Designing a nanobody against archaeal ribonuclease P protein component 1

A glutamate on one strand of ribonuclease P protein component 1 offers a negative charge right beside a patch of greasy side chains. This archaeal protein is our target, and the binder is a nanobody. Every structure here, and every change in binding, comes from prediction rather than measurement.

The target sequence: MTWVNIIGKEARIIESSNPNMVGIQGRIIDETKKTLIIMGRKKLVIPKDTVNLMIDGRIFYGRELLGRPVERISRGDRR

The starting nanobody: DVQLVESGGGLVQPGGSLRLSCAASESLSSLRIVAWYRQGPGEQRELVAVIARSGLIEYADSVKGRFTISRDNAKNMVYLLMSNLRPEDTAVYYCNRGQDGPWGQGTQVTVSS

The two are predicted to dock like this:
């Protein structure tokens, strides 16, 4: 597992199926199973499986962050 | 299934320059991300630079202003131009698709007098 808890960490969207999202930066303030809630200039709801992100200097495919932290702990070491 | 192969490492004096190459086995334009990582002796592997298909580029703070990542889609190559090299840049350098593995053999960069 790459991350146990991403809430409170700074993230930058480095690639997305929606080009308007590329380059957006903000703090992850909440998440659902399938979305990230990022506070930048305003609150954004980002589908996890549509983006690649940099979080704390590490790159993620957003699909690696699917599920909540407890669920990721259960399957995290496979990646 | 695209394979990425690192090359271009070597021995260089402090202050010197090297250009690393990351060769893709297929069209580079199909990859969302290409990233360079490095691992020094006894160190954890760390991200150095990333280039997205969109053209967005990010660098680790430790290399900003000294390293330049670039992409040549016609040649299916990603380059890391390293300038003003320091002994602490000594590491095995790897390129991949921005995932935590699998890792190739890498290319050794040694900065020493």
């Amino acid at each position: 597992m790459t991350w146990v808890n991403i809430i409170g960490k700074e993230a930058r969207i480095i690639e997305s199926s929606n080009p308007n999202m590329v380059g957006i930066q903000g703090r992850i303030i909440d998440e659902t199973k399938k979305t990230l809630i990022i506070m930048g200039r305003k609150k954004l709801v980002i589908p996890k499986d549509t983006v690649n992100l940099m979080i704390d200097g590490r790159i993620f495919y957003g699909r690696e962050l699917l599920g909540r932290p407890v669920e990721r702990i259960s399957r995290g070491d496979r990646r | 299934d695209v394979q990425l192969v690192e090359s271009g490492g070597g021995l260089v004096q402090p202050g010197g320059s090297l250009r690393l190459s990351c060769a893709a086995s297929e069209s580079l334009s199909s990859l969302r991300i290409v990233a360079w990582y490095r691992q020094g002796p006894g160190e954890q592997r760390e991200l150095v630079a990333v280039i997205a298909r969109s053209g967005l580029i990010e660098y680790a703070d430790s290399v900003k202003g000294r390293f330049t990542i670039s992409r040549d889609n016609a040649k299916n190559m990603v380059y890391l131009l390293m300038s003003n090299l320091r002994p602490e840049d000594t590491a095995v350098y790897y390129c991949n698709r921005g995932q935590d593995g699998p890792w190739g053999q890498g290319t050794q960069v040694t900065v020493s007098s």

Numbering runs sequentially along each chain, without an antibody scheme. The glutamate is the target's Glu15, and the patch includes Ile14, Met54, Ile59 and Tyr61. All mutations are in the nanobody, and each mutant is built on and compared with the current lead, initially the starting design.

What comes of changing arginine 32 to lysine in CDR1 and leucine 56 to tyrosine in CDR2? The modelled interface improves, and this mutant becomes the current lead. Lysine stays against the target's Glu15 but gives up arginine's hydrogen bonds to Thr50 and Asn52. Tyrosine keeps leucine's contact with the target's Ile14 and trades Val22 for a hydrogen bond to Arg12. Either mutation could be responsible.

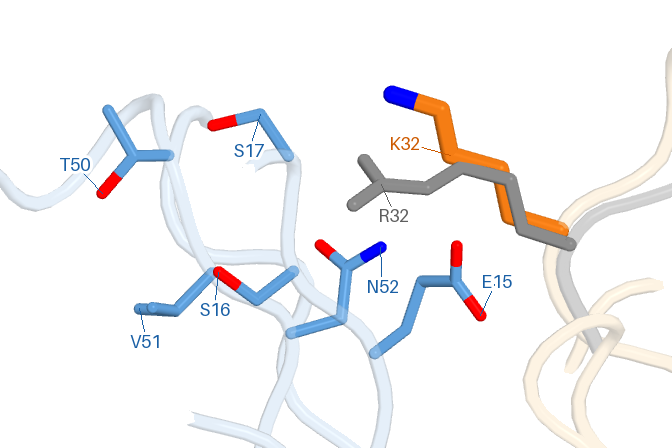
Arginine 32 to lysine near Glu15, Thr50 and Asn52, with the old side chain gray, the new one orange and target residues blue. Each close-up shows one of several predicted models, with close polar atoms joined by dashes; the text goes by what most predictions agree on, which may be fewer bonds.

How about alanine 35 to threonine in CDR1, with arginine 53 to glycine in CDR2? The pair comes out behind in the prediction. Position 35 only grazes the target's Ile59 either way, while glycine gains a backbone hydrogen bond to Glu15. The framework's Leu47 loses the target's Ile59, but the contacts offer no clear explanation.

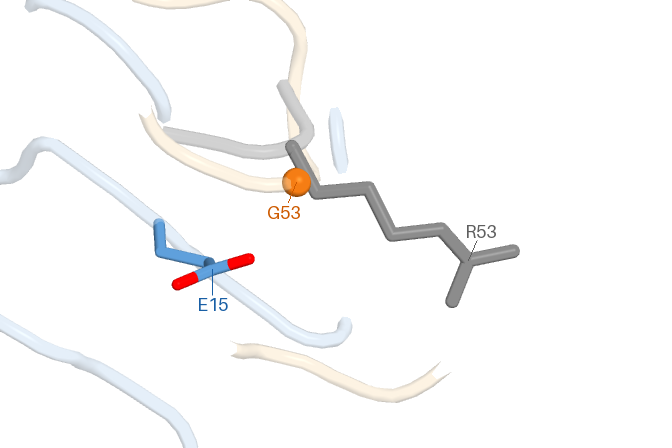
Arginine 53 to glycine beside the target's Glu15.

What does glutamate 58 to valine do in CDR2? It brings a predicted gain and is carried forward. A salt bridge to the target's Arg12 gives way to nonpolar contact with Arg12 and Met54. An exposed salt bridge competes with water, so covering the methionine may be worth more.

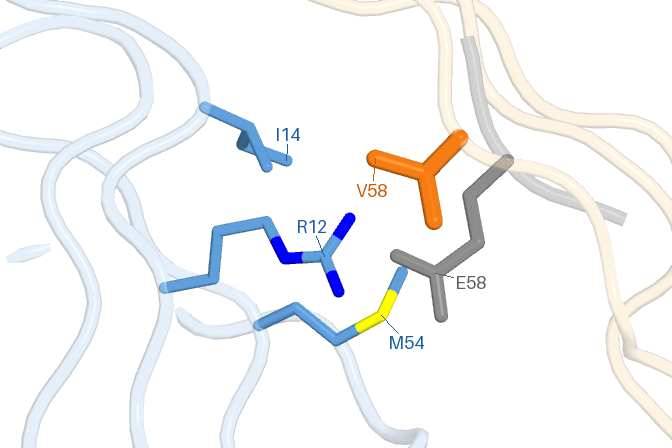
Glutamate 58 to valine with the target's Arg12, Ile14 and Met54.

And leucine 31 to isoleucine with isoleucine 33 to histidine, both in CDR1? The calculation disfavors this mutant. Position 31 has no lasting contact in either form. Histidine adds a hydrogen bond to the target's Asn52 but loses isoleucine's contacts with Glu15 and Ile59, possibly a poor trade.

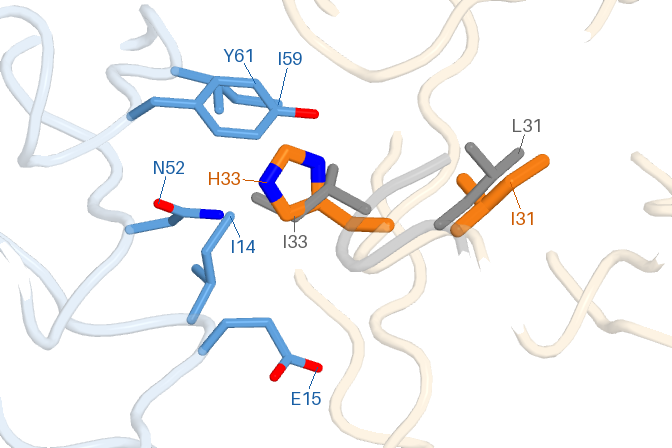
Isoleucine 33 to histidine and leucine 31 to isoleucine, with the target's Ile14, Asn52 and Ile59.

What happens with tyrosine 56 to phenylalanine and, in CDR3, aspartate 100 to leucine? The modelled interface deteriorates. Both rings cover the target's Arg12, Ile14, Val22 and Gly23. Leucine reaches the target's Tyr61, while the nanobody's Gln99 loses that contact and a hydrogen bond to Glu64. The cost could lie in this rearrangement or in the missing hydroxyl.

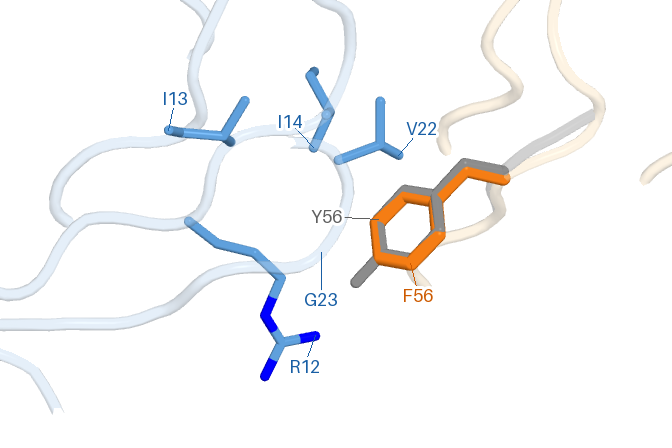
Tyrosine 56 to phenylalanine with the target's Arg12, Ile14, Val22 and Gly23.

How does isoleucine 33 to histidine fare alongside arginine 53 to serine? The prediction is about level, so the current lead stands. Histidine keeps all of isoleucine's partners this time, and both new residues hydrogen-bond to the target's Glu15, which arginine only brushed. The nanobody's Gln99 loses its bond to Glu64, perhaps offsetting these additions.

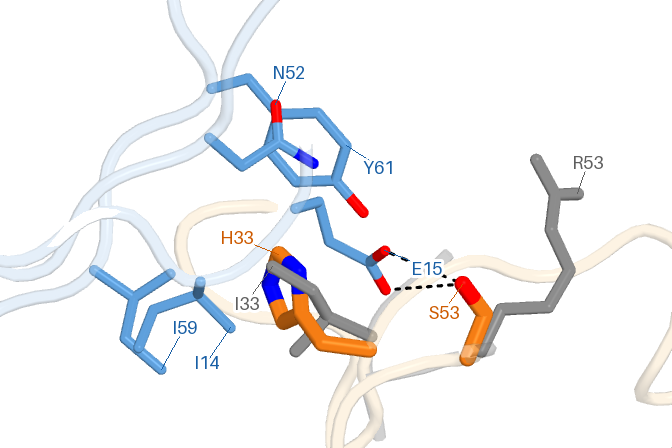
Isoleucine 33 to histidine and arginine 53 to serine, with the target's Ile14, Glu15 and Asn52.

What if isoleucine 33 to histidine is paired with glycine 98 to serine in CDR3? The result is a predicted loss. Histidine again bonds to the target's Glu15, and serine only skims Ile59 and Tyr61. The nanobody's Gln99 shifts from the target's Tyr61 and Glu64 to Arg58 and Ile59, and its Leu47 loses Ile59. No single change stands out as the cause.

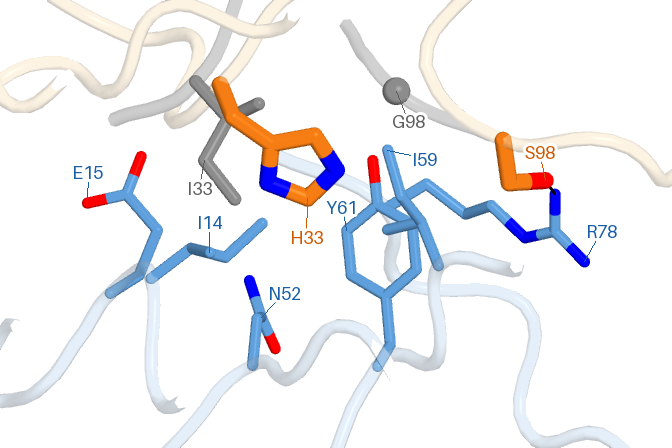
Isoleucine 33 to histidine and glycine 98 to serine, with the target's Glu15, Ile59 and Tyr61.

Then what about arginine 53 to serine with glycine 98 to serine? This mutant comes out ahead in the prediction and takes over as the current lead. Ser53 hydrogen-bonds to the target's Glu15, and Ser98 rests against Ile59, which glycine hardly reached. The nanobody's Val50 gains the target's Met54, and its Gln99 again moves toward Arg58. Fuller coverage of the nonpolar patch may be what helps.

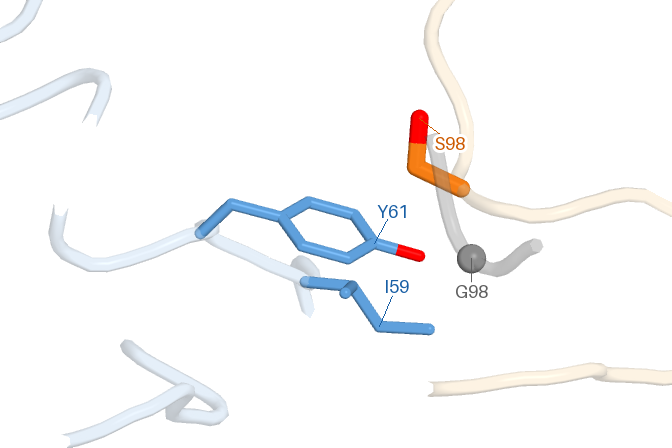
Glycine 98 to serine with the target's Ile59 and Tyr61.

What follows from isoleucine 33 to glutamate with tyrosine 56 to serine? By the model, this mutant is far less likely to bind. It has no reliable placement on the target, so new contacts cannot be read. The old side chains flanked the target's Ile14 and together reached Val22, Ile59 and Tyr61. Swapping them for a charge and a small polar group plausibly strips away too much nonpolar surface.

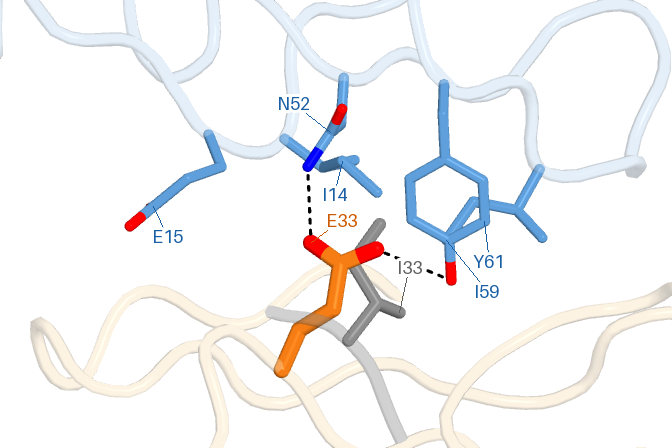
Isoleucine 33 to glutamate, with the target's Ile14, Glu15, Ile59 and Tyr61.

How do valine 58 to methionine and, in CDR3, glutamine 99 to tryptophan perform? The predicted loss is large. Methionine keeps the target's Met54 and adds Arg12. Tryptophan lies against the target's Arg58 and Phe60, and a backbone-to-backbone bond replaces glutamine's side-chain hydrogen bond to Ile59. The nanobody's Ile33 and Val50 each lose a contact, so the added bulk may disturb the fit.

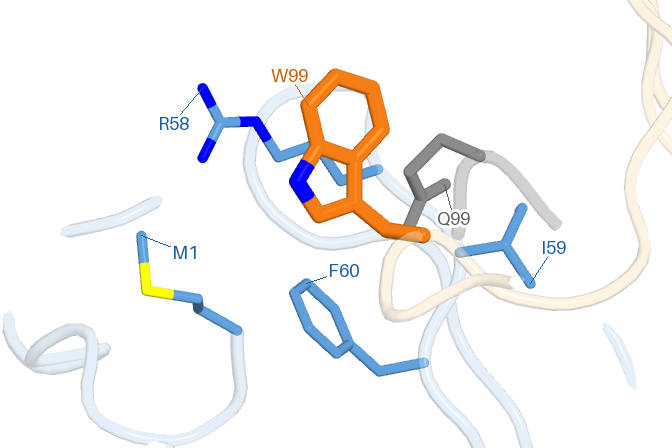
Glutamine 99 to tryptophan with the target's Arg58, Ile59 and Phe60.

What does the reversal, serine 53 to arginine, do alone? The prediction hardly moves, and serine stays. The hydrogen bond to the target's Glu15 disappears, and arginine finds no steady partner. That bond seems dispensable, which points to Ser98 as the more useful of the two serines.

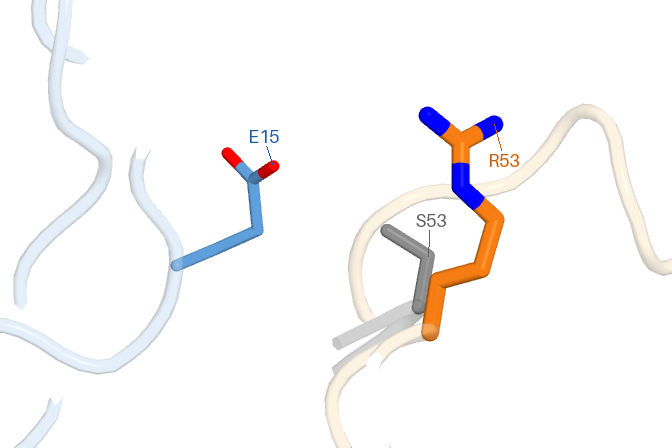
Serine 53 to arginine beside the target's Glu15.

And isoleucine 33 to histidine by itself? The calculation rates it about equal, and isoleucine is kept. Histidine retains the target's Ile14, Asn52, Ile59 and Tyr61 and adds a backbone bond to Glu15, though two hydrogen bonds vanish elsewhere. Its ring can apparently stand in for isoleucine here, so the earlier setbacks probably depended on the accompanying residues.

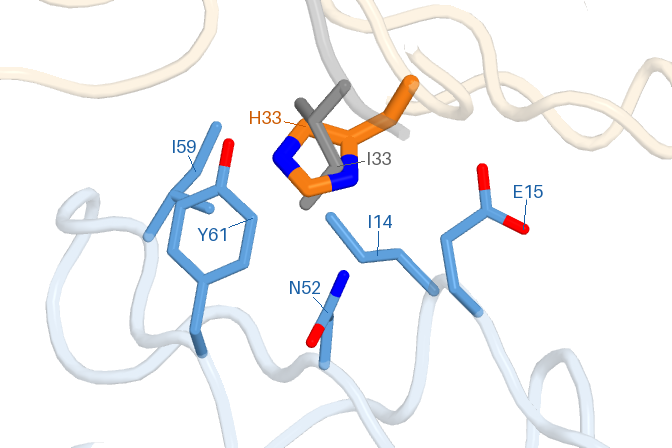
Isoleucine 33 to histidine with the target's Ile14, Glu15, Asn52, Ile59 and Tyr61.

What about serine 53 to threonine with serine 98 to asparagine? There is no clear predicted change, and the current lead remains. Threonine still hydrogen-bonds to the target's Glu15, now through a backbone bond too, and asparagine still touches Ile59. These modest polar replacements seem to do the same jobs.

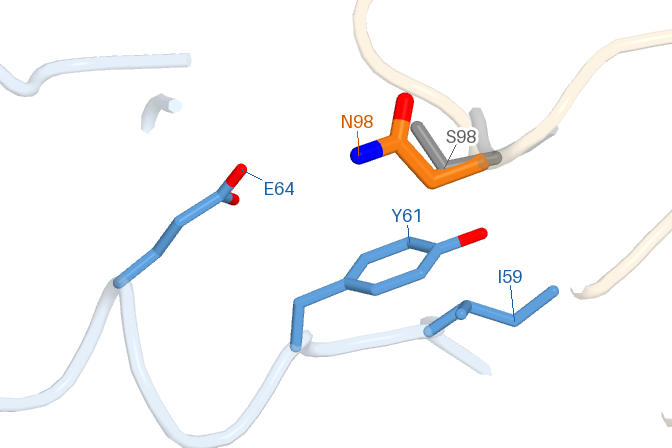
Serine 98 to asparagine with the target's Ile59, Tyr61 and Glu64.

Where do serine 98 to tyrosine and aspartate 100 to asparagine leave things? The mutant falls behind in the prediction. Tyrosine meets the target's Tyr61 instead of Ile59, and neutral asparagine cannot keep aspartate's salt bridge to the target's Arg58. Either loss could matter.

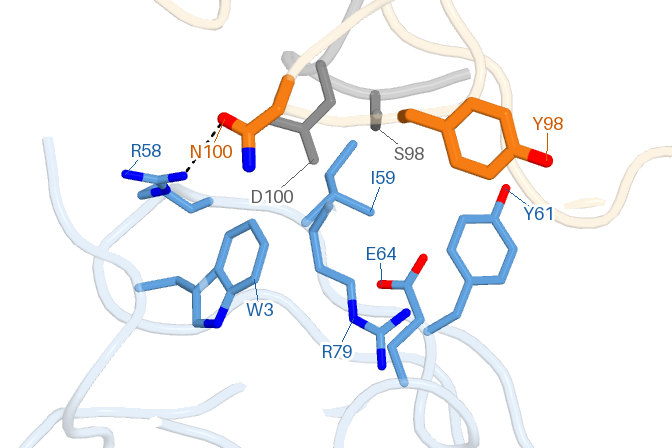
Serine 98 to tyrosine and aspartate 100 to asparagine, with the target's Arg58, Ile59 and Tyr61.

What is the effect of arginine 97 to threonine in CDR3? Binding becomes less likely, by the model. The backbone hydrogen bond to the target's Tyr61 survives, but the nanobody's Ser98 loses Ile59 and its Val50 loses Met54. Arginine may help indirectly, by positioning the loop.

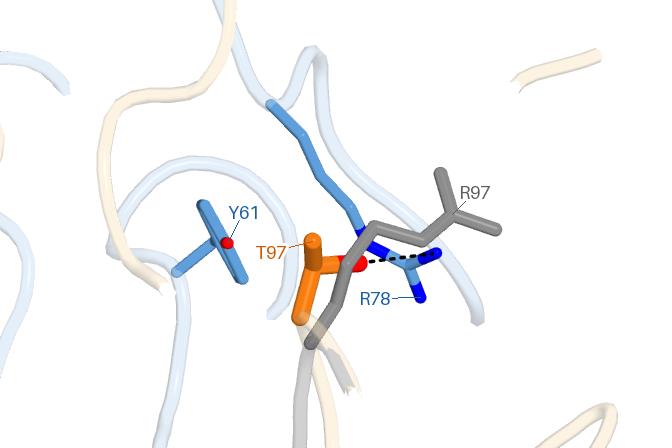
Arginine 97 to threonine with the target's Tyr61 and Arg78.

How does glutamine 99 to isoleucine turn out? The modelled interface deteriorates sharply. Isoleucine still touches the target's Arg58 and Ile59 and adds Phe60, but its side chain cannot hydrogen-bond to the Ile59 backbone. Tryptophan lacked that side-chain bond too, suggesting that glutamine's amide anchors CDR3.

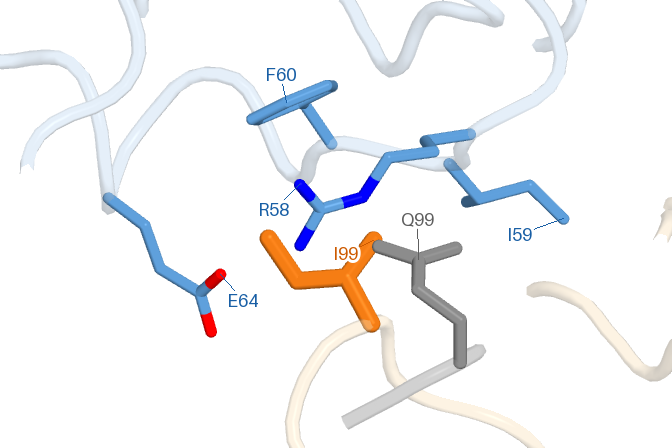
Glutamine 99 to isoleucine with the target's Arg58, Ile59 and Phe60.

What of tyrosine 56 to proline with aspartate 100 to asparagine? The pair is disfavored by the calculation. Proline holds the target's Ile14 and Val22 but misses Arg12 and Gly23, and the salt bridge to the target's Arg58 is gone again. The smaller footprint and the lost charge are both plausible causes.

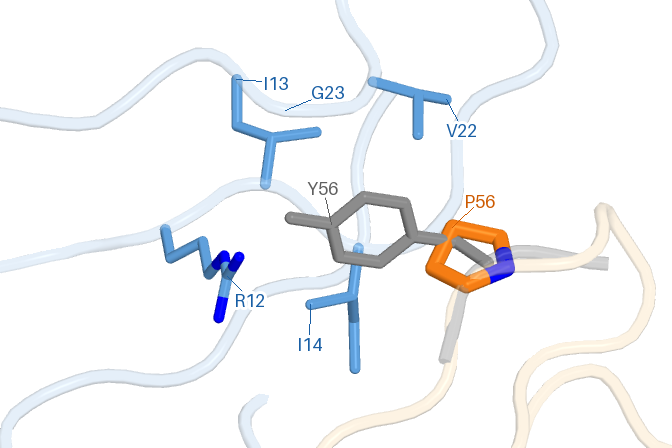
Tyrosine 56 to proline with the target's Arg12, Ile14, Val22 and Gly23.

What happens with alanine 52 to asparagine in CDR2 and serine 98 to glutamine? The prediction shows a loss. Where alanine made only glancing contact, asparagine presses against the target's Ile14 and Glu15 and bonds to the Ile14 backbone, while the nanobody's Ser54 loses its own bond there. Glutamine leaves the target's Ile59 for Arg78. The new contacts may simply displace more useful ones.

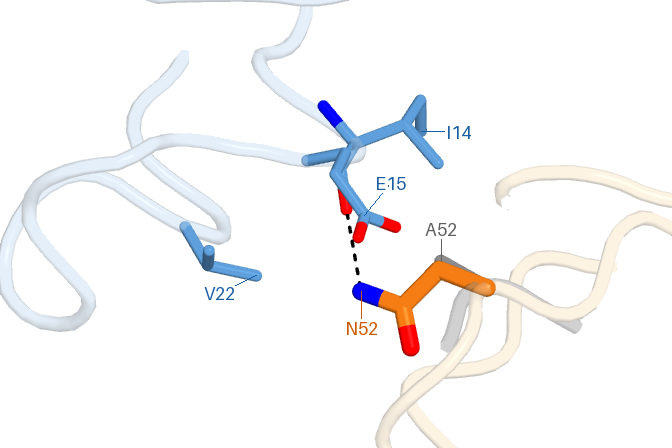
Alanine 52 to asparagine with the target's Ile14, Glu15 and Val22.

The best design overall carries arginine 32 to lysine, arginine 53 to serine, leucine 56 to tyrosine, glutamate 58 to valine and glycine 98 to serine. It comes out far ahead of the start in the prediction, though its modelled interface is only moderately certain.

Its sequence: DVQLVESGGGLVQPGGSLRLSCAASESLSSLKIVAWYRQGPGEQRELVAVIASSGYIVYADSVKGRFTISRDNAKNMVYLLMSNLRPEDTAVYYCNRSQDGPWGQGTQVTVSS

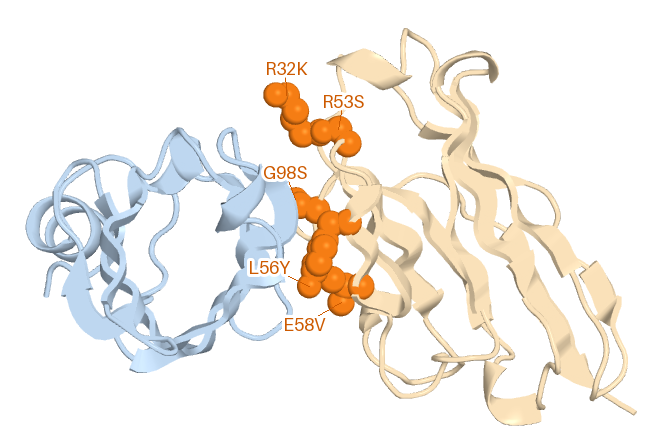
The final complex, with the target pale blue, the nanobody pale orange and the side chains that differ from the start as orange spheres.

For this target, the predictions favor a binder that covers the nonpolar patch and places a few polar groups around it. That means isoleucine or histidine at nanobody position 33, tyrosine at 56 across the target's Ile14 and Val22, and valine at 58 against Met54. In CDR3 they favor arginine at 97, a small polar residue at 98 against the target's Ile59, and especially glutamine at 99, bonded to that residue's backbone. Aspartate at 100, paired with the target's Arg58, looks worth keeping, although it was never changed alone. Extra hydrogen bonds to the target's Glu15 bring little predicted benefit. The calculations argue against a hydrophobic residue at 99 and against combining a charge at 33 with a small residue at 56, and, more tentatively, against long or bulky side chains at 98.